The starting design is a 125-residue nanobody (VHH) that sits against a helix and a strand of its target, a YCII-related domain-containing protein from Micrococcales. Every structure and every effect on binding described here comes from computational prediction, and none has been measured.

Target sequence: MHAVLEYTYADDYLETRGKYRSDHLKAGWEAVERGELLLGGAVGDGPFTGLLIFTGENALEAAKAFAAADPYVTGGVVNSWTARPWTTVLGEEAAAPVRP

Starting nanobody: EVQLLESGGGLVQPGGSLRLSCAASGFSISNDLMSWVRQAPGKGPEWVSGIHTKSGLIYYARSVKGRFTISRDNSKNTLYLQMNSLRAEDTAVYYCARTPDTPEPVKGPGGYHYRGQGTLVTVSS

Here is the predicted structure of the unmutated complex.
Amino acid sequence: MHAVLEYTYADDYLETRGKYRSDHLKAGWEAVERGELLLGGAVGDGPFTGLLIFTGENALEAAKAFAAADPYVTGGVVNSWTARPWTTVLGEEAAAPVRP
Amino acid sequence: EVQLLESGGGLVQPGGSLRLSCAASGFSISNDLMSWVRQAPGKGPEWVSGIHTKSGLIYYARSVKGRFTISRDNSKNTLYLQMNSLRAEDTAVYYCARTPDTPEPVKGPGGYHYRGQGTLVTVSS
């Protein structure tokens, strides 16, 4: 299964994230090691949003728990977040592939 | 009206134990991510633990893993935190927090829709 975690960053995100960025990245790489996080990064070239793609049997639950625990969220770098299930049908990594 | 009421805080010596409770009203906790969050004096909020109340899937912060146990009783609409081997750095106001099962954005400080007034835990010699 897949899930999409999206962050809306504060206007001063590039300035404020430095305090929390090391711990944020550590949490992200730990989630990768657990097989929960597939990809994460910043979207756009200003203003930025965050996009993190979760995988596994509990992808949506893992995405929500990641955001709840994330120093970017608790520290106010992130203004708001959403986590939603993502039904993947195309690509070699699709959870529910559909062929023509 | 959604309400969360924390209780069970107090003064305890290092190495001691406390059990916190969070009574929820105005909603059922049974399909939510319920969390414990703490805030030490002069510091920002720190997430401690969370439980997906439907599946029972549990997460802990590294600083408390092995010492704290989160649990819930969906029939009593109540969240618990058993805190063992308490240390001075565990001193904080402890809040329970709700993340509903909804596609709506989660906003506000700490990234939760709702939290209670908190209960004070003081760990001191």
């Amino acid at each position: 299964m897949h899930a999409v975690l999206e962050y809306t960053y504060a206007d001063d995100y590039l300035e404020t994230r430095g305090k929390y960025r090391s711990d944020h990245l550590k949490a992200g790489w730990e989630a990768v090691e657990r097989g929960e996080l597939l990809l994460g990064g910043a979207v756009g070239d200003g203003p930025f949003t965050g996009l993190l793609i979760f995988t596994g049997e509990n992808a949506l639950e893992a995405a929500k728990a990641f955001a709840a625990a994330d120093p970017y969220v608790t520290g106010g770098v992130v203004n708001s977040w959403t986590a939603r299930p993502w039904t993947t049908v195309l690509g070699e990594e699709a959870a529910a592939p559909v062929r023509p | 009206e959604v309400q969360l009421l924390e209780s069970g805080g107090g003064l305890v010596q290092p190495g001691g134990s406390l059990r916190l409770s969070c009574a929820a009203s105005g909603f059922s906790i049974s399909n939510d991510l319920m969390s414990w969050v703490r805030q030490a004096p002069g510091k920002g909020p720190e997430w401690v633990s969370g439980i997906h109340t439907k599946s029972g899937l549990i997460y802990y912060a590294r600083s408390v893993k092995g010492r704290f146990t989160i649990s819930r009783d969906n029939s009593k609409n109540t969240l618990y935190l058993q805190m063992n081997s308490l240390r001075a750095e565990d001193t904080a106001v402890y809040y329970c927090a709700r993340t509903p099962d909804t596609p709506e954005p989660v906003k506000g400080p700490g990234g939760y829709h709702y939290r209670g007034q908190g209960t004070l835990v003081t760990v001191s010699s």

Residues are numbered sequentially along each chain, without an antibody numbering scheme. The nanobody's CDR2 loop gathers His52, Ser55 and Leu57 around target Glu61, with Tyr59 resting on Ala65 further along the same target helix. Target Lys64 meets binder Leu33 and His52 and forms a salt bridge with binder Asp101. From the framework, Trp47 covers target Ala68 and Ala69, while Arg62 pairs with target Glu30, close to the like charge of target Lys26. CDR3 lies along the target strand from Ser80 to Thr82, where binder Val106 makes a backbone hydrogen bond with target Trp81.

Each step edits the reference, meaning the best design so far.

## Step 1: Ser35Arg

Ser35Arg ranks far worse than the starting design. In CDR1, Ser35 only grazes target Ala68, and with arginine the nanobody cannot be placed confidently. A residue that contributes little contact may still have too little room around it for a long, charged replacement.

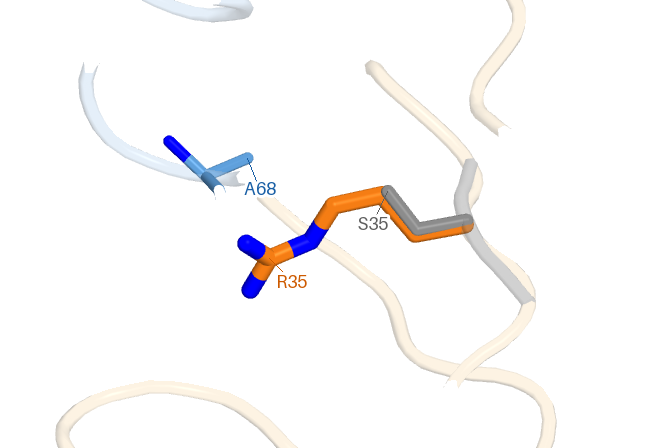
Ser35Arg near target Ala68, with the variant laid onto the earlier pose, the old side chain gray, the new one orange and the target blue. Here and below, any dashes link polar atoms that lie close in one sampled model; the description keeps to bonds found in a majority of the models.

## Step 2: Thr99His

Thr99His underperforms badly in silico. Thr99, in CDR3, lies against the indole of target Trp81, whereas the histidine variant has no reliable pose. A rigid, polar ring may fit this space poorly.

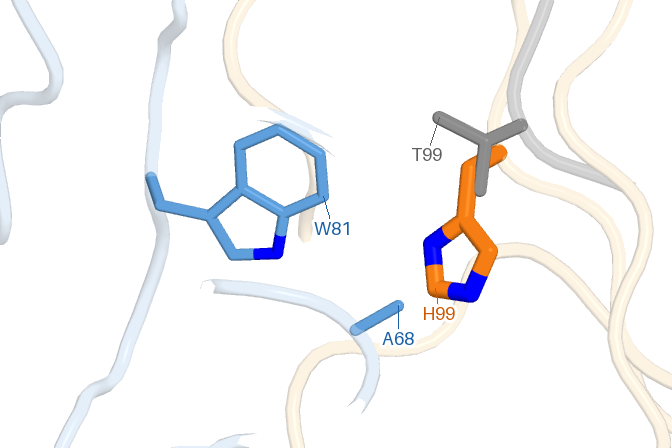
Thr99His beside target Ala68 and Trp81.

## Step 3: Ser55Tyr

Ser55Tyr is expected to hurt binding greatly. Serine hydrogen-bonds to target Glu61, and the variant's placement is uncertain. Tyrosine also has a hydroxyl, but carries it much further from the backbone, probably too far to serve the same role.

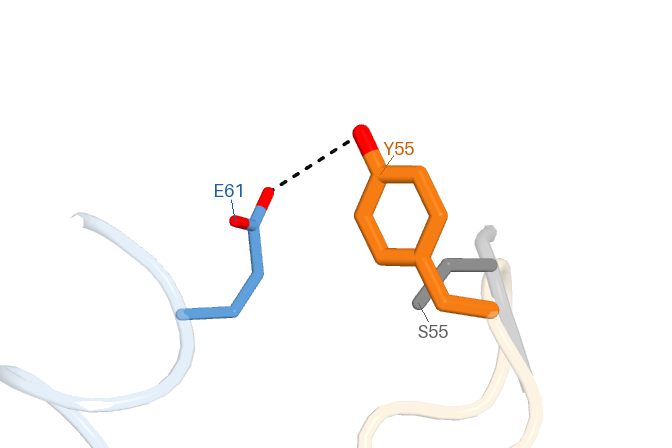
Ser55Tyr next to target Glu61.

## Step 4: Lys107Leu

With Lys107Leu, the design ranks worse. This CDR3 lysine leans on target Ser80, and a branched hydrocarbon may suit that polar neighbour less well. The variant yields no dependable pose to confirm this.

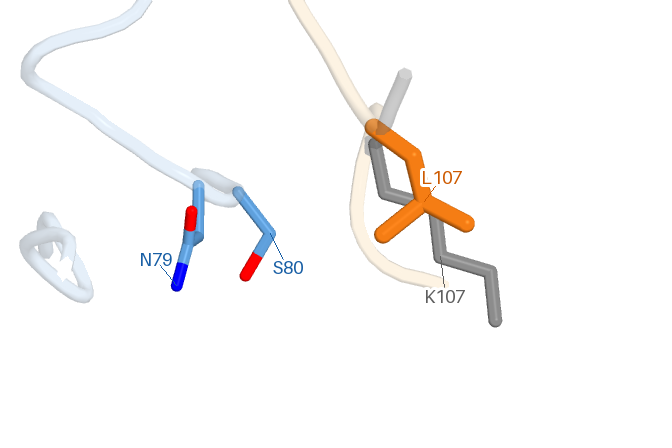
Lys107Leu alongside target Asn79 and Ser80.

## Step 5: Gly110Gln

Gly110Gln underperforms the reference in silico. Gly110 brushes target Val73 and Thr74, and adding a side chain leaves the docking unresolved. Glycine may permit a close approach or a bend in CDR3 that glutamine resists.

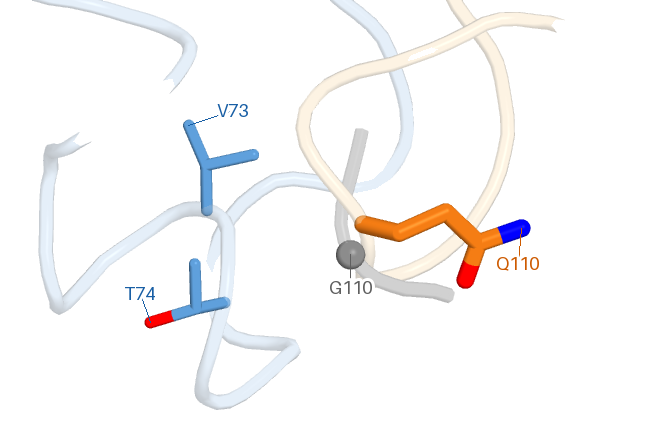
Gly110Gln near target Val73 and Thr74.

## Step 6: Asp101Arg

The charge reversal Asp101Arg ranks far worse. It removes the carboxylate that pairs with target Lys64, and no convincing pose emerges. The likely cause is that a salt bridge gives way to repulsion between positive side chains.

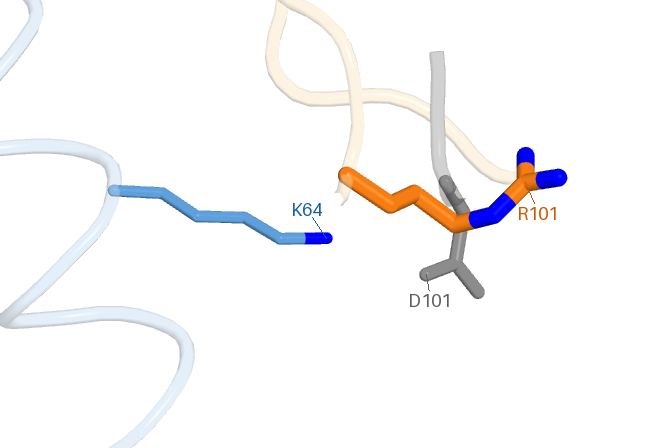
Asp101Arg by target Lys64, with the variant superimposed on the earlier pose.

## Step 7: Leu33Val/Ser35Asn/Leu57Ile

Together, Leu33Val/Ser35Asn/Leu57Ile are expected to hurt considerably. In the reference, Leu33 touches target Lys64, Ser35 skims target Ala68, and Leu57 rests on target Asn58 and Glu61. Valine and isoleucine branch closer to the backbone than leucine, which could disturb the packing. The new pose is uncertain, however, and no single edit can be blamed.

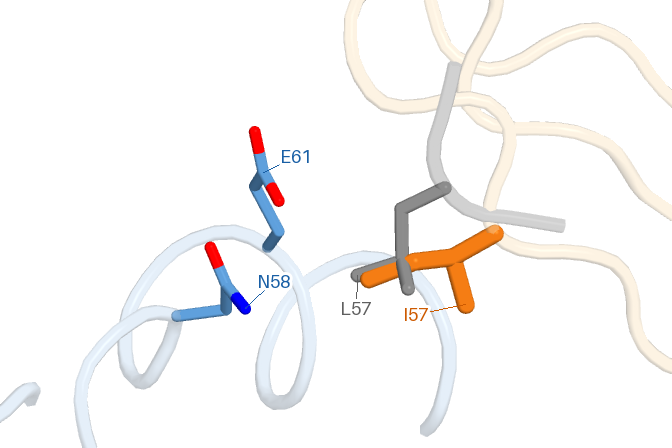
Leu57Ile with target Asn58 and Glu61.

## Step 8: Thr99Ile

Thr99Ile outperforms the starting design in silico and becomes the reference. Both side chains sit against target Trp81. Isoleucine keeps threonine's branched shape while replacing the hydroxyl with an ethyl group, which plausibly makes a better nonpolar partner for the indole. Unlike the histidine tried earlier, it adds no rigid, polar ring.

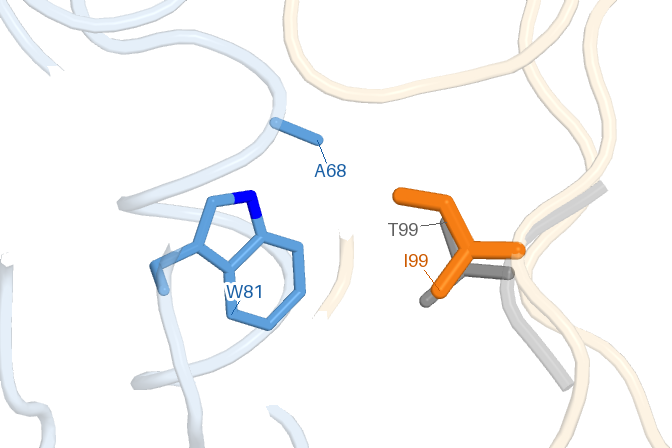
Thr99Ile beside target Ala68 and Trp81.

## Step 9: Ser55Arg

Against the new reference, Ser55Arg ranks far worse. Trading serine's hydrogen bond to target Glu61 for a salt bridge looks reasonable, yet the variant finds no trustworthy pose. Opposite charges need suitable geometry to pair, and arginine may simply be too long.

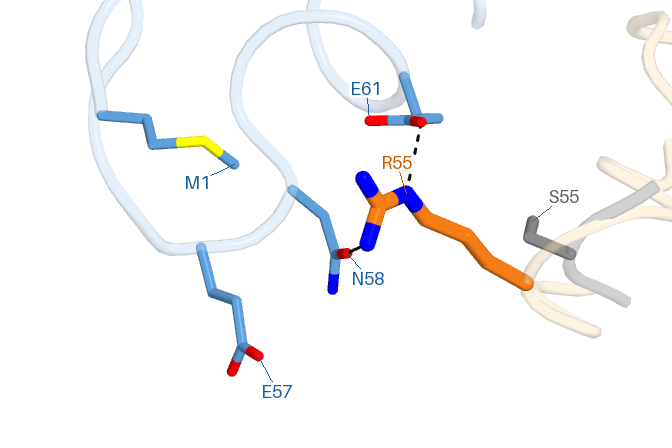
Ser55Arg among target Met1, Glu57, Asn58 and Glu61.

## Step 10: Ser55Gln

Ser55Gln underperforms by a wide margin in silico. Glutamine could in principle donate a hydrogen bond to target Glu61 as serine does, but the complex is poorly defined. With aromatic, charged and neutral polar replacements all losing, their greater size is the simplest shared explanation.

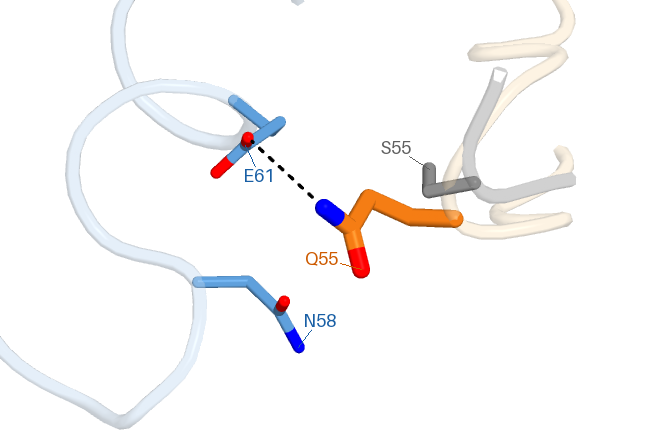
Ser55Gln near target Asn58 and Glu61.

## Step 11: Leu57Gln/Pro105Tyr/Tyr112Phe

The combination Leu57Gln/Pro105Tyr/Tyr112Phe ranks far worse. Beforehand, Leu57 contacts target Asn58 and Glu61, Pro105 lies on target Thr82, and Tyr112 only lightly meets target Ala68 and Thr74. The variant has no reliable placement. Losing leucine's nonpolar surface or proline's restraint on CDR3 could matter, but the effects cannot be separated.

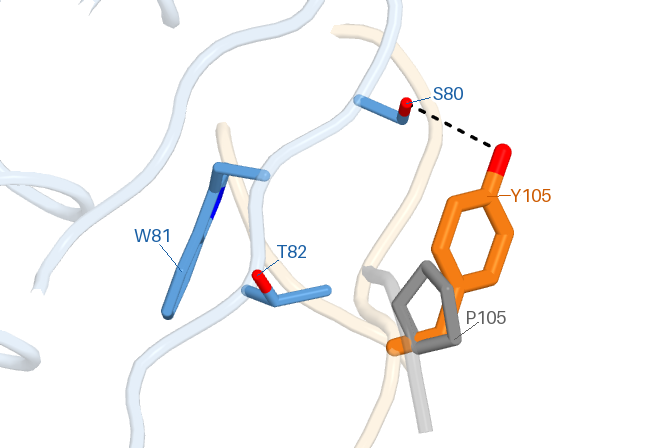
Pro105Tyr along target Ser80, Trp81 and Thr82.

## Step 12: Tyr59Ile

Tyr59Ile is expected to hurt severely. Tyrosine covers target Ala65, while isoleucine leaves the pose in doubt. A small alanine leaves a shallow patch on a helix, which a long, flat ring may reach more easily than a short, branched chain.

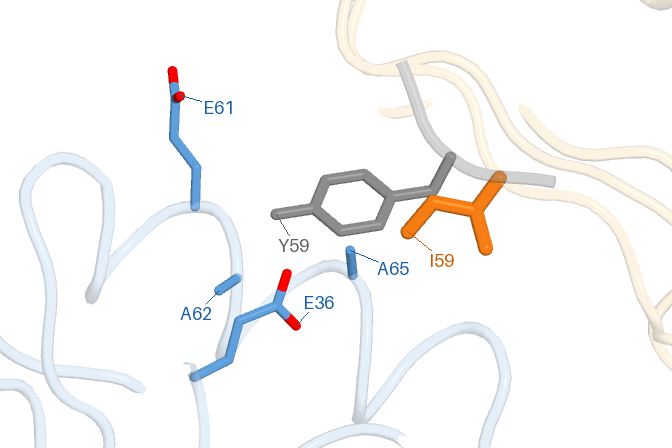
Tyr59Ile with target Glu36, Glu61, Ala62 and Ala65.

## Step 13: Ile99Gln

Ile99Gln ranks far below the reference. Isoleucine's contact with target Trp81 gives way to an uncertain pose. Across threonine, histidine, isoleucine and glutamine, the pattern suggests a preference for a compact, branched side chain, ideally a nonpolar one.

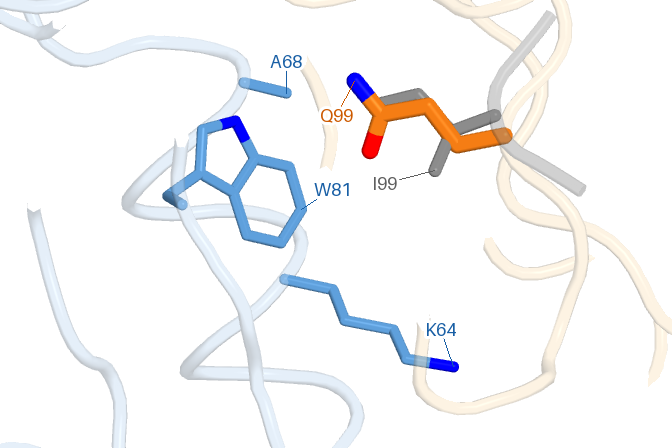
Ile99Gln amid target Lys64, Ala68 and Trp81.

## Step 14: His52Phe

His52Phe ranks better and joins Thr99Ile in the reference. Histidine lies against target Glu61 and Lys64 and hydrogen-bonds to the Glu61 backbone. Phenylalanine keeps the packing without that bond, perhaps suiting the hydrocarbon stems of these charged residues.

Contacts shift elsewhere too. Binder Ser55 loses its hydrogen bond to target Glu61, while binder Tyr59 gains contact with that glutamate and a hydrogen bond to the backbone of target Ala62. Binder Gly108 also forms a backbone hydrogen bond with target Asn79. The predicted gain may therefore reflect how the whole nanobody settles.

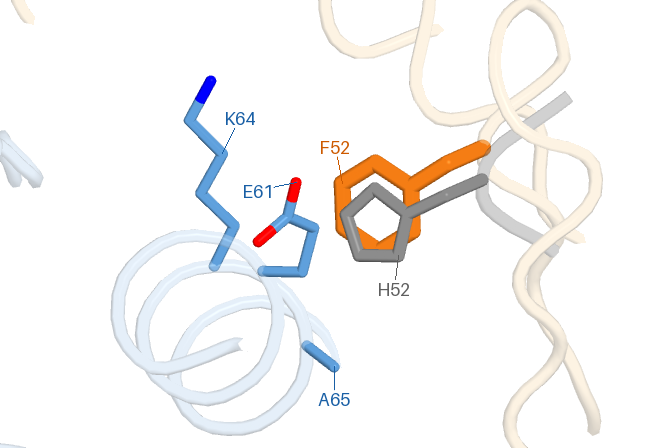
His52Phe beside target Glu61, Lys64 and Ala65.

## Step 15: Tyr59Asn/Gly108Lys/Tyr112Val

In silico, Tyr59Asn/Gly108Lys/Tyr112Val underperforms heavily. Each replaced residue hydrogen-bonds to the target backbone in the reference: Tyr59 to Ala62, Gly108 to Asn79, and Tyr112 to Ala68. The variant cannot be docked with confidence. Removing the Tyr59 ring is a plausible contributor, given step 12, though the other edits may also be costly.

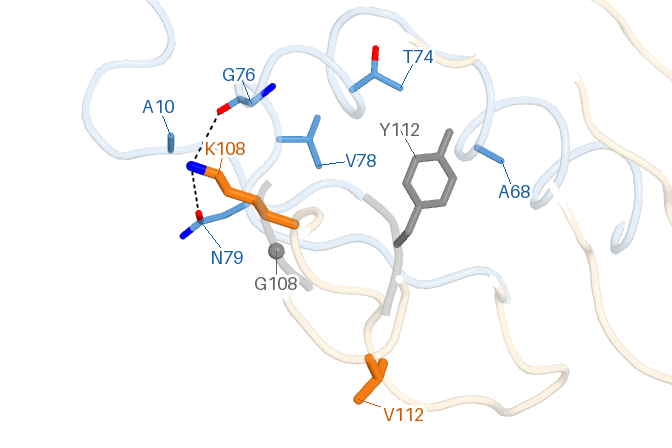
Gly108Lys and Tyr112Val with nearby target residues, including Ala68, Thr74 and Asn79.

## Step 16: Leu33Phe/Pro100Lys/Tyr112Phe

Leu33Phe/Pro100Lys/Tyr112Phe is expected to help, and all three edits enter the reference. Phe33 keeps leucine's contact with target Lys64 and extends to Ala65. Phe112 rests against target Ala68, where tyrosine made a backbone hydrogen bond. Binder position 100 has no persistent target contact as either proline or lysine. Broader nonpolar coverage of the helix could explain the gain, but no edit is tested alone.

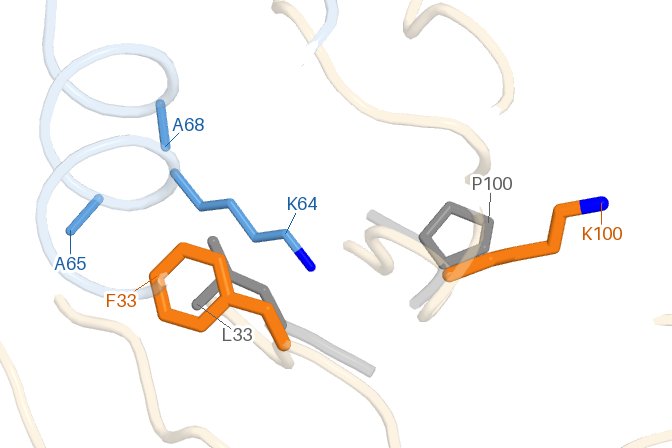
Leu33Phe and Pro100Lys, shown with target Lys64, Ala65 and Ala68.

## Step 17: Phe52Lys

Phe52Lys ranks far worse. The phenyl ring spans target Glu61 and Lys64, and without it no clear pose is predicted. Lysine might attract the glutamate, but it lacks a flat packing surface and could repel the target's lysine.

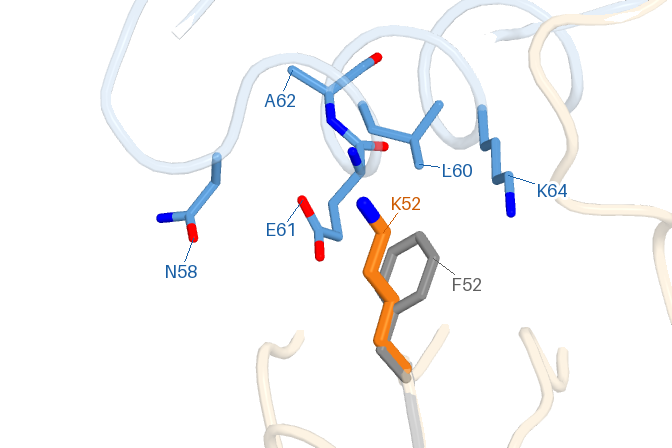
Phe52Lys overlaid on the earlier pose, near target residues including Glu61 and Lys64.

## Step 18: Phe33Leu/Lys107Thr/Phe112Tyr

Phe33Leu/Lys107Thr/Phe112Tyr underperforms in silico, so the reference stands. Leu33 still touches target Lys64 but no longer reaches Ala65, and Tyr112 does not maintain phenylalanine's contact with target Ala68. Thr107 meets target Ser80 as lysine does. Binder Tyr59 also loses its contacts with target Glu61 and Ala62, including the hydrogen bond. This fits a benefit from the phenylalanines, although the edit at 107 prevents a clean attribution.

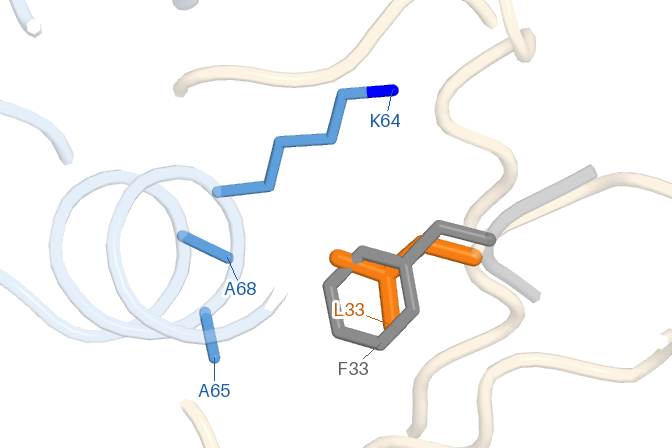
Phe33Leu beside target Lys64, Ala65 and Ala68.

## The resulting design

The best design overall comes from step 16. It carries Leu33Phe/His52Phe/Thr99Ile/Pro100Lys/Tyr112Phe, ranks far better than the start and has a confidently predicted interface.

Final nanobody: EVQLLESGGGLVQPGGSLRLSCAASGFSISNDFMSWVRQAPGKGPEWVSGIFTKSGLIYYARSVKGRFTISRDNSKNTLYLQMNSLRAEDTAVYYCARIKDTPEPVKGPGGFHYRGQGTLVTVSS

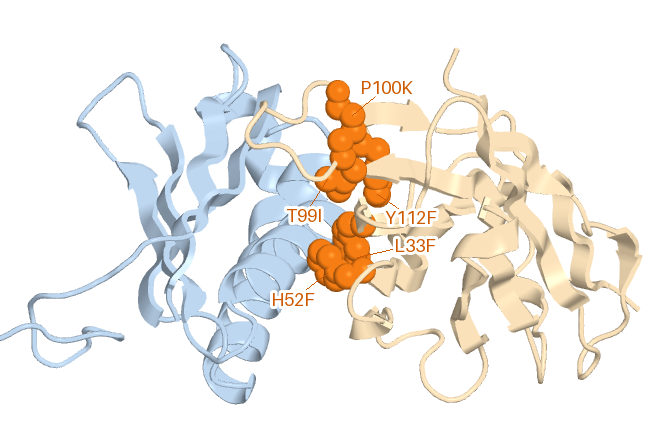
The whole final complex, with the target pale blue, the binder pale orange and the side chains that differ from the start as orange spheres.

Against this target, the predictions favor aromatic coverage of the helix from Glu61 to Ala69. Binder Phe33, Trp47, Phe52, Tyr59 and Phe112 supply it, with Leu57 beside target Asn58 and Glu61. The evidence for Phe33 and Phe112 comes only from combined edits, and Lys100 has no demonstrated role.

On the strand, the predictions favor a branched, nonpolar side chain at binder position 99 against target Trp81. Binder Pro105, Val106 and Lys107 stay along that strand, with Val106 providing a backbone hydrogen bond. The favored design also keeps an acidic residue at 101 for target Lys64, as well as the salt bridge from Arg62 to target Glu30, which no edit tests.

The changes to avoid, according to the predictions, are reversing the charge at binder position 101, replacing the ring at 52 with lysine or at 59 with isoleucine, placing larger polar residues at 99, and putting leucine at 107. At binder positions 35, 55 and 110, they favor keeping the original small serine or glycine.